Reading an antibody interface on an HRDC domain-containing protein

The target, from a Paenibacillus HRDC domain-containing protein and possibly just one domain of it, is: TGGSSGRRDRSRVRDLSPSAVNETVFEQLRLIRRELAGREHVPSYIIFNDATLREMSVVCPQTEAEMLRVKGVGEVKYRKYGKPFLEFFQNEM

The starting antibody Fv, numbered sequentially along each chain, is: VH: QVQLVQSGAEVKKPGSSVKVSCKASGYTFTSDNAHWVRQAPGQGLEWIGWIYLYGGYTEYNEKFKGKATITADESTNTAYMELSSLRSEDTAVYYCARYDLETSRFYWGQGTLVTVSS VL: DIQMTQSPSTLSASVGDRVTITCRSSQSNYVKYIENYVEWYQQKPGKAPKLLIYKTSNLQSGVPARFSGSGSGTEFTLTISSLQPDDFATYYCFQSWGNKYTFGQGTKVEVK

The two are predicted to dock like this:
Amino acid sequence: TGGSSGRRDRSRVRDLSPSAVNETVFEQLRLIRRELAGREHVPSYIIFNDATLREMSVVCPQTEAEMLRVKGVGEVKYRKYGKPFLEFFQNEM
Amino acid sequence: QVQLVQSGAEVKKPGSSVKVSCKASGYTFTSDNAHWVRQAPGQGLEWIGWIYLYGGYTEYNEKFKGKATITADESTNTAYMELSSLRSEDTAVYYCARYDLETSRFYWGQGTLVTVSS
Amino acid sequence: DIQMTQSPSTLSASVGDRVTITCRSSQSNYVKYIENYVEWYQQKPGKAPKLLIYKTSNLQSGVPARFSGSGSGTEFTLTISSLQPDDFATYYCFQSWGNKYTFGQGTKVEVK
Repeated sequence: TGGSSGRRDRSRVRDLSPSAVNETVFEQLRLIRRELAGREHVPSYIIFNDATLREMSVVCPQTEAEMLRVKGVGEVKYRKYGKPFLEFFQNEM
Repeated sequence: QVQLVQSGAEVKKPGSSVKVSCKASGYTFTSDNAHWVRQAPGQGLEWIGWIYLYGGYTEYNEKFKGKATITADESTNTAYMELSSLRSEDTAVYYCARYDLETSRFYWGQGTLVTVSS
Repeated sequence: DIQMTQSPSTLSASVGDRVTITCRSSQSNYVKYIENYVEWYQQKPGKAPKLLIYKTSNLQSGVPARFSGSGSGTEFTLTISSLQPDDFATYYCFQSWGNKYTFGQGTKVEVK
């Protein structure tokens, strides 16, 4: 549950658990992947697999260099598919 | 020269099924996916669904879920679409279109007329 | 599912006219970081569709230079700069949204 109470628990400045935050970001990354996959005419797993997107959600990369350090994000895949994901982090995080 | 050859025209009764095939003629298939599209007489093009040949991933137009089943045989470079529970409004020309990932272009089969009448 | 609406549905034109066909999606892009692509097809009776434009604006090999495509977001256009007799046909746009795809309803270009 990541420490989330059933209501907005404001009595302690509650940090959302890392898993709850990561899960929200992970779902956004999956939406980006799905749209890109359709445009590229490939299944979503060809873009990046779930494990890679989960690591992105933890790392929250802000630069190309940080993206390239994520497991599953190599130079070739980054050039093909990486930019929309980096832009997400740069604009939303 | 890439040509996609589809199976021949079919005349079917309501309630039956039909399976249409689509094979690349004289060319080793380098495209990794196939789309199916229909066109009823006098009507526009309607996307049915697609398959990614390696692993068999499919997606469908919601209208055709439960109606169309798209499959492929990698060893023969052939894509298939089966339509079940045929009705008269399923009368249409059915096209196969295969997307070449390297060139970002579709190649189209000649179409297969499926006529559903009692 | 995305709905693609073409306008006009039917267009009467003369040889030499500039023809513009628009294709509008029912929704904006879910992800603003993904550029949408549209393909344009020409179809004549009894024939399979013929690709004219891919990735919104790229002219397919063998297609005359009078055809062009443009647009972004939810609105895309196909333009024929000077209509020729061979161009009387029906035109379709085609777009993805996620792993699914949609054709516009078509625009019939016919002689005036």

The site on the target runs along a helix from L31 to E40, through a loop at H41, V42 and P43, and on to I46, with a second helical patch between P84 and E92. The heavy-chain CDRs gather around the loop, light-chain CDR-L1 reaches both helical patches, and CDR-L3 lies beside target E35 and G38. Every structure and binding verdict here comes from computation, with nothing measured. We compare each mutant with the current lead, initially the starting Fv.

1. Heavy-chain Y52S + light-chain Y37R ranks lower. In CDR-H2, tyrosine lies against target P43 and I46, while serine reaches only P43. In CDR-L1, the arginine stays beside target R39 and adds a salt bridge to E40. Lost hydrophobic contact or neighboring positive charges could outweigh that bridge, but we cannot separate the two mutations.

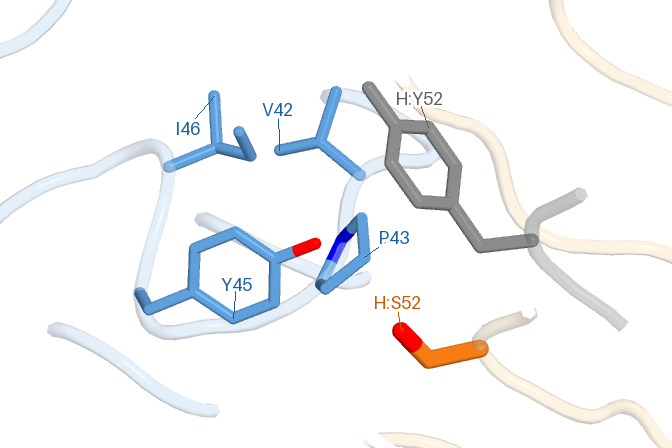
Heavy-chain Y52S near target V42, P43, Y45 and I46, with the old side chain gray, the new one orange and target residues blue. These views use one predicted model apiece and draw its polar contacts as dashes; the discussion ignores those that don't recur across predictions.

2. With light-chain Y101W, the modelled interaction is essentially unchanged. This CDR-L3 tyrosine hydrogen-bonds to the target G38 backbone and touches H41, whereas tryptophan makes no lasting contact. New contacts from heavy-chain Y52 and light-chain N99 to target V42 may compensate. We keep the tyrosine.

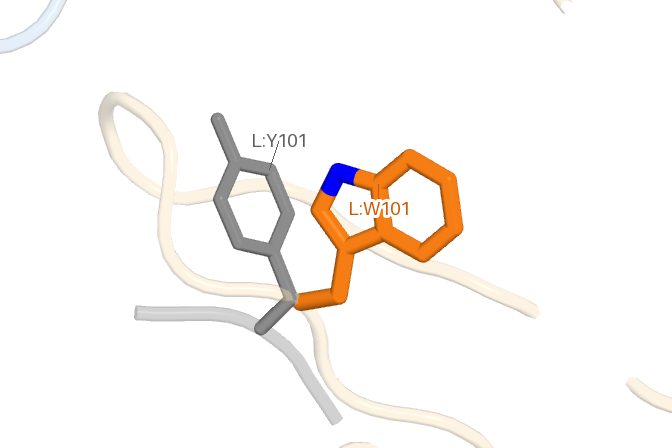
Light-chain Y101W, with the old binder laid onto the new pose and no target residue near enough to draw.

3. Heavy-chain Y57I weakens the modelled interaction. Isoleucine at this CDR-H2 position still meets target P43 and even adds Y45, so the contacts alone do not explain the loss. Aromatic rings often stack well on proline, and a branched side chain may be a poorer partner.

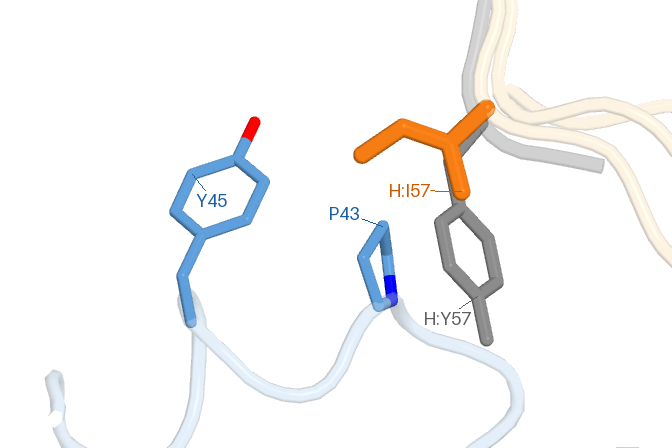
Heavy-chain Y57I beside target P43 and Y45.

4. Light-chain W97Q ranks higher and becomes the current lead. Both tryptophan and glutamine only graze target E35 from CDR-L3, so no new contact accounts for the gain. Perhaps the smaller, polar side chain lets the loop settle more comfortably.

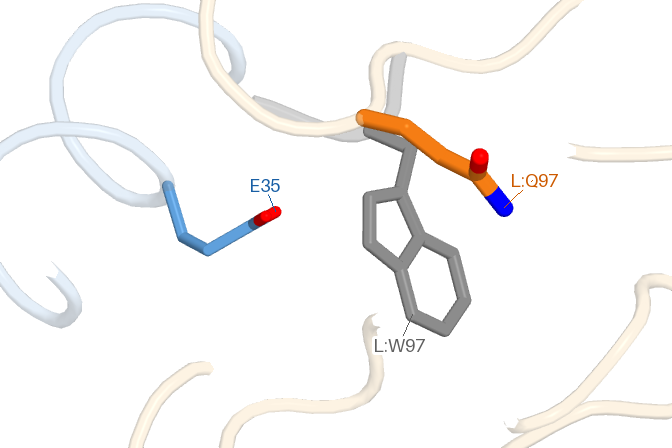
Light-chain W97Q near target E35.

5. Heavy-chain G55S + light-chain I34V ranks about level, and we carry neither forward. Serine gives CDR-H2 a new hydrogen bond to target Y45. In CDR-L1, valine keeps the isoleucine's contacts with target I32, E35, L36 and R39 but falls short of P84. The effects may cancel, or both may be small.

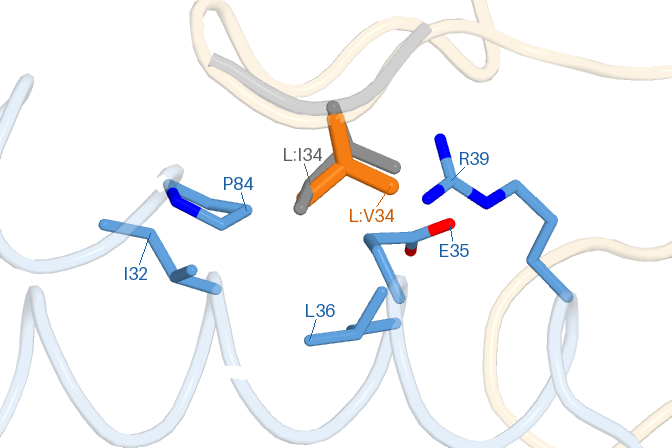
Light-chain I34V among target I32, E35, L36, R39 and P84.

6. For heavy-chain Y57S + light-chain I34F, the modelled interaction gets much weaker. Serine still touches target P43, and phenylalanine has the same neighbors as isoleucine, though light-chain V31 loses target E35. Removing the ring from the proline could be costly, as could crowding the space between the target's helices. Either or both may be responsible.

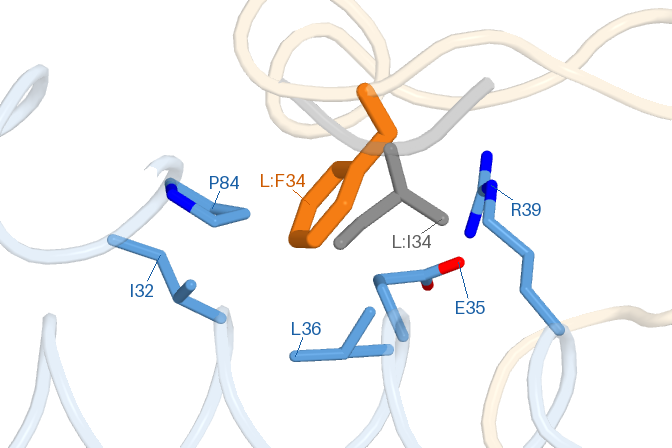
Light-chain I34F among target I32, E35, L36, R39 and P84.

7. Light-chain Y37N + G98P ranks far lower. Asparagine hardly reaches target R39, against which the tyrosine rests. In CDR-L3, glycine makes a backbone hydrogen bond to target E35; proline touches R34 and E35 but loses that bond. Proline has no backbone NH to donate and restricts the loop's shape, making it a plausible cause, although it is not tested alone.

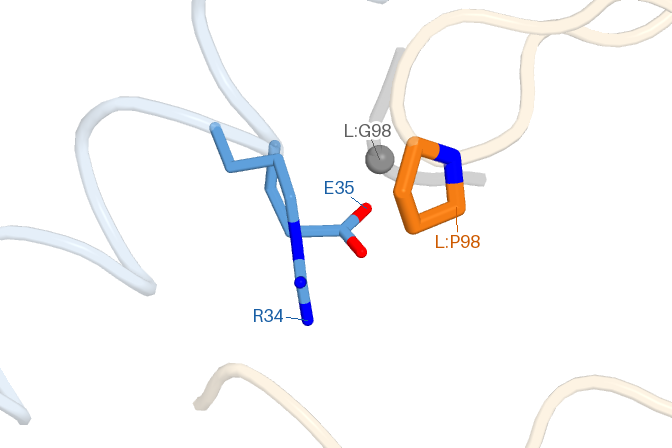
Light-chain G98P beside target R34 and E35.

8. Light-chain Y37E leaves the modelled interaction about as strong as before. Glutamate keeps the contact with target R39 and adds a salt bridge to it. Meanwhile, heavy-chain N33 loses its hydrogen bond to the target H41 backbone, and heavy-chain H35 gains one to H41. Complementary charge brings no net advantage, so tyrosine stays.

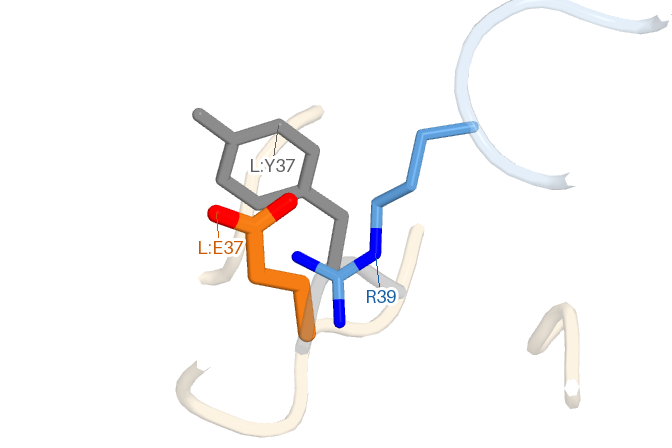
Light-chain Y37E beside target R39.

9. Light-chain Y30K makes no real difference to the ranking. The CDR-L1 tyrosine touches target E35 in the starting Fv, but has no consistent contact in the current lead, and neither does lysine. Light-chain V31 picks up target L31 without evident benefit. The lead stands.

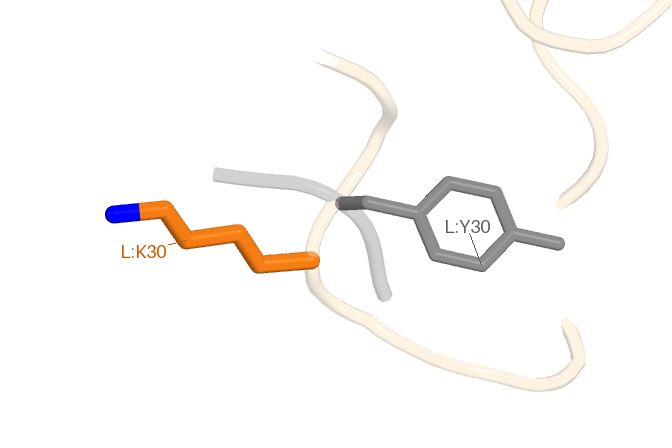
Light-chain Y30K, with no target residue close enough to show.

10. Light-chain S96R makes the modelled interaction much weaker. The CDR-L3 serine sits against target G38 and, in the current lead, hydrogen-bonds to the R39 backbone. Arginine trades that bond for a salt bridge and a hydrogen bond with target E35. Elsewhere, heavy-chain N33 loses its bond to target H41, and heavy-chain W50 loses P43. The long side chain probably disturbs a close fit, at a cost the charge pair cannot repay.

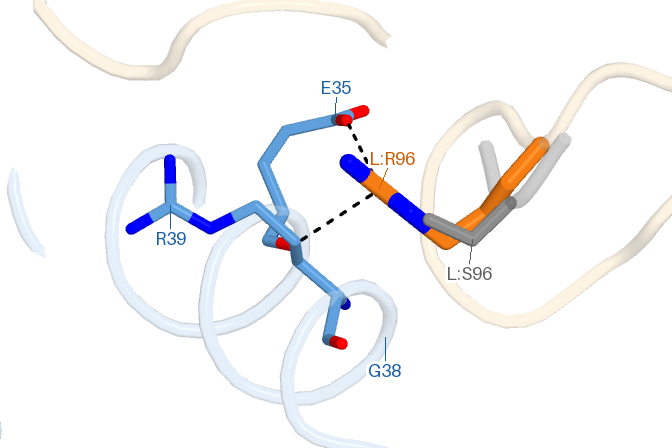
Light-chain S96R near target E35, G38 and R39.

11. With light-chain Y30K + V31T, the modelled interaction gets stronger, and both mutations join the current lead. Lysine now lies against target L31 and E35. Threonine keeps valine's contacts with target I32 and E35 and adds L31. Light-chain Y33 also exchanges target P84 for I32, and heavy-chain Y57 gains Y45. Since Y30K alone changes little, V31T seems to matter, either by itself or together with the lysine. Threonine's valine-like shape and polar hydroxyl may suit this partly hydrophobic, partly charged surface.

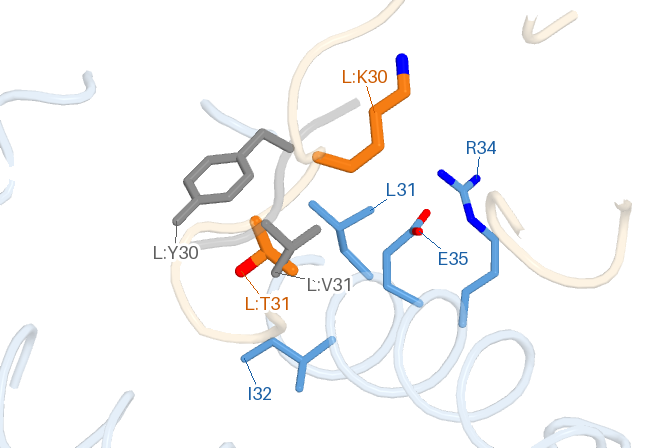
Light-chain Y30K + V31T along target L31, I32, R34 and E35.

12. Heavy-chain Y57H + light-chain I34V ranks alongside the current lead, which we retain. Histidine keeps target P43 but gives up Y45, and valine again misses P84. Of the replacements at heavy-chain 57, only the aromatic one appears in a mutant that holds its rank, which fits a preference for a ring against the proline.

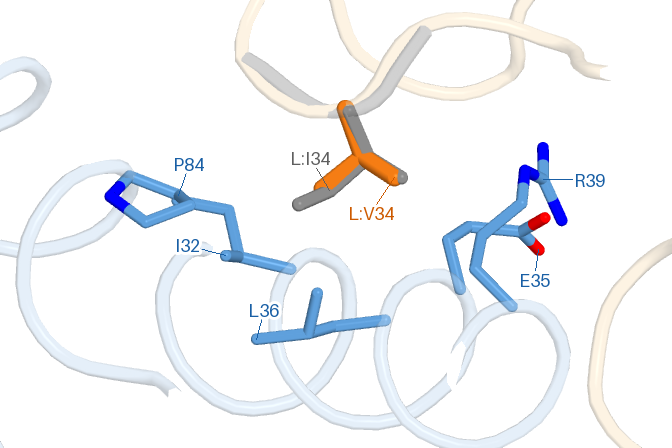
Light-chain I34V with target I32, E35, L36, R39 and P84 around it.

13. After heavy-chain L101I, the modelled interaction holds steady. Leucine in CDR-H3 touches target H41 and V42, and isoleucine only V42. This position apparently tolerates a different branching pattern, but gives us no reason to replace leucine.

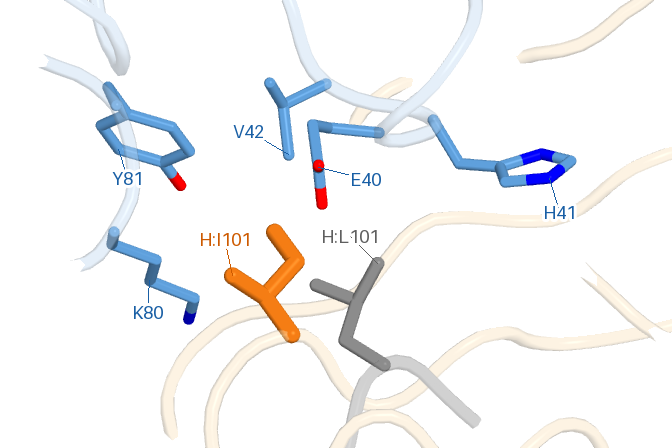
Heavy-chain L101I near target E40, H41, V42, K80 and Y81.

14. Light-chain Y37E, now made in the newer lead, ranks about the same. The salt bridge with target R39 forms again, while heavy-chain L101 loses H41. In both backgrounds, then, the charge pair is only an even trade for tyrosine, perhaps because burying charges costs their contact with water. We leave it out.

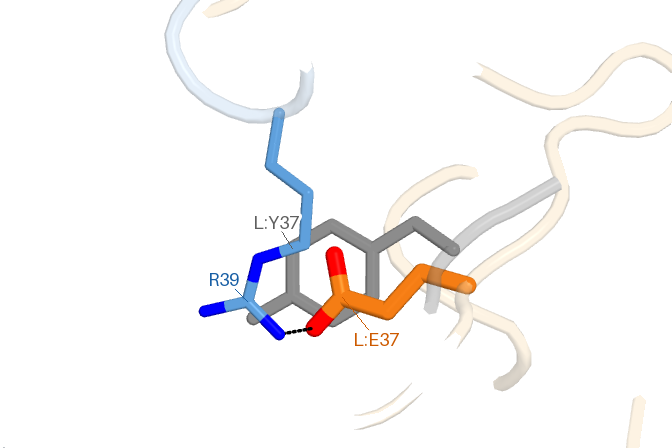
Light-chain Y37E next to target R39.

15. Heavy-chain F106A has little effect on the modelled interaction. Shrinking this CDR-H3 side chain removes its contact with target H41, while heavy-chain H35 gains a hydrogen bond to that histidine and heavy-chain N33 swaps its bond for simple contact. The surroundings seem able to adjust, though without a gain we keep phenylalanine.

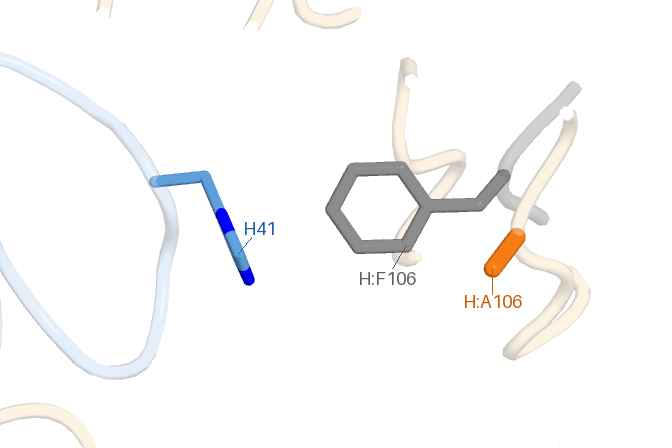
Heavy-chain F106A near target H41.

16. Light-chain N99G neither raises nor lowers the rank appreciably. The CDR-L3 asparagine only brushes target R34, A37, G38 and V42 to S44, and glycine brushes R34 alone. Such glancing contacts apparently contribute little. The lead is unchanged.

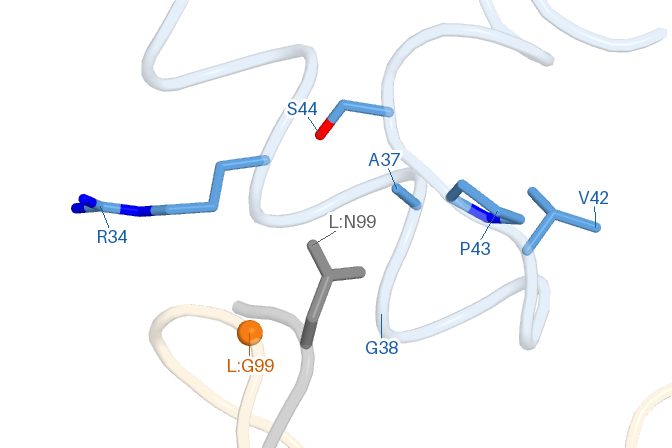
Light-chain N99G near target R34, A37, G38, V42, P43 and S44.

17. Light-chain G98R drops far down the ranking. Arginine preserves the backbone hydrogen bond to target E35 and adds a salt bridge, but puts its positive charge close to target R34. Heavy-chain N33 and L101 also lose their links to target H41. Repulsion may contribute here, but the proline-containing mutant also ranks far lower, so a need for glycine's small size or flexibility would fit both.

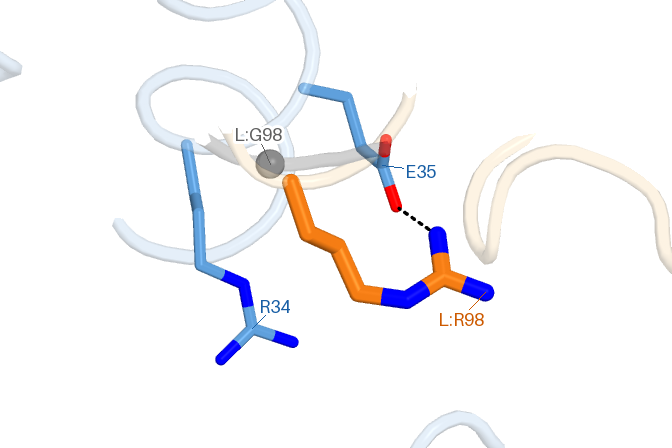
Light-chain G98R beside target R34 and E35.

18. Heavy-chain N33D ranks far lower. In CDR-H1, asparagine hydrogen-bonds to the target H41 backbone. The aspartate mutant yields no reliable binding arrangement, so its contacts cannot be read. Aspartate lacks the amide's donor group and brings a negative charge, which could be unwelcome near a backbone carbonyl. Other mutants lose this bond and hold their rank, so the charge may be the larger problem.

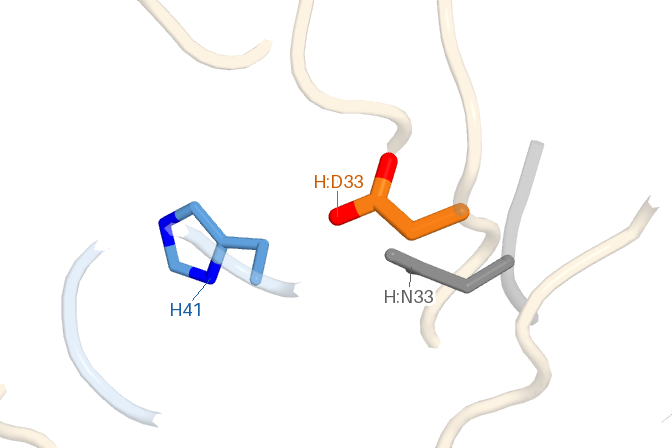
Heavy-chain N33D near target H41.

The best design overall is mutant 11, carrying light-chain Y30K + V31T + W97Q. It ranks far higher than the starting Fv, and its interface is predicted with confidence.

Its sequence is: VH: QVQLVQSGAEVKKPGSSVKVSCKASGYTFTSDNAHWVRQAPGQGLEWIGWIYLYGGYTEYNEKFKGKATITADESTNTAYMELSSLRSEDTAVYYCARYDLETSRFYWGQGTLVTVSS VL: DIQMTQSPSTLSASVGDRVTITCRSSQSNKTKYIENYVEWYQQKPGKAPKLLIYKTSNLQSGVPARFSGSGSGTEFTLTISSLQPDDFATYYCFQSQGNKYTFGQGTKVEVK

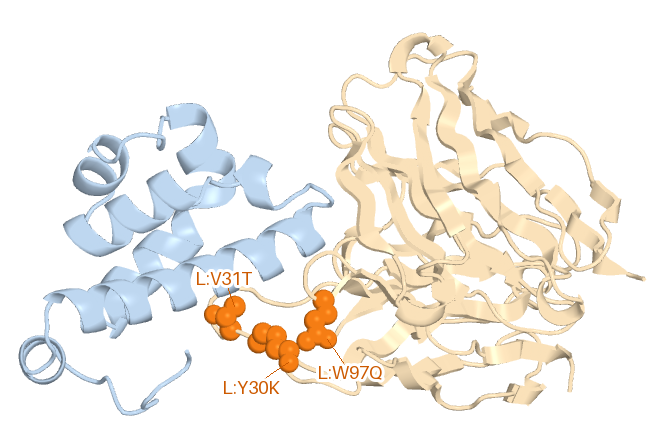
The whole final complex, with the target pale blue, the binder pale orange and the side chains that differ from the start as orange spheres.

So what does this target want? Around its H41 to I46 stretch, the predictions favor a neutral amide at heavy-chain 33 and an aromatic ring at heavy-chain 57. Heavy-chain W50 and Y52 complete that surface, although the first is never varied and the second only in a pair. Heavy-chain 101 and 106 and light-chain 99 and 101 each tolerate the replacement tried.

Along the target's helices, the predictions favor light-chain K30 with T31, a medium aliphatic side chain at light-chain 34, and tyrosine or glutamate at light-chain 37, facing target R39. Light-chain K32 and Y33 engage target E92 and remain untested. In CDR-L3, the favored pattern is a small serine at 96, glutamine over tryptophan at 97, and glycine at 98.

The predictions argue against aspartate at heavy-chain 33, isoleucine at heavy-chain 57, and arginine at light-chain 96 or 98. Paired mutations also cast doubt on phenylalanine at light-chain 34 and proline at light-chain 98. No mutant that adds a salt bridge ranks higher, so the computed results favor preserving a close fit over adding charge pairs.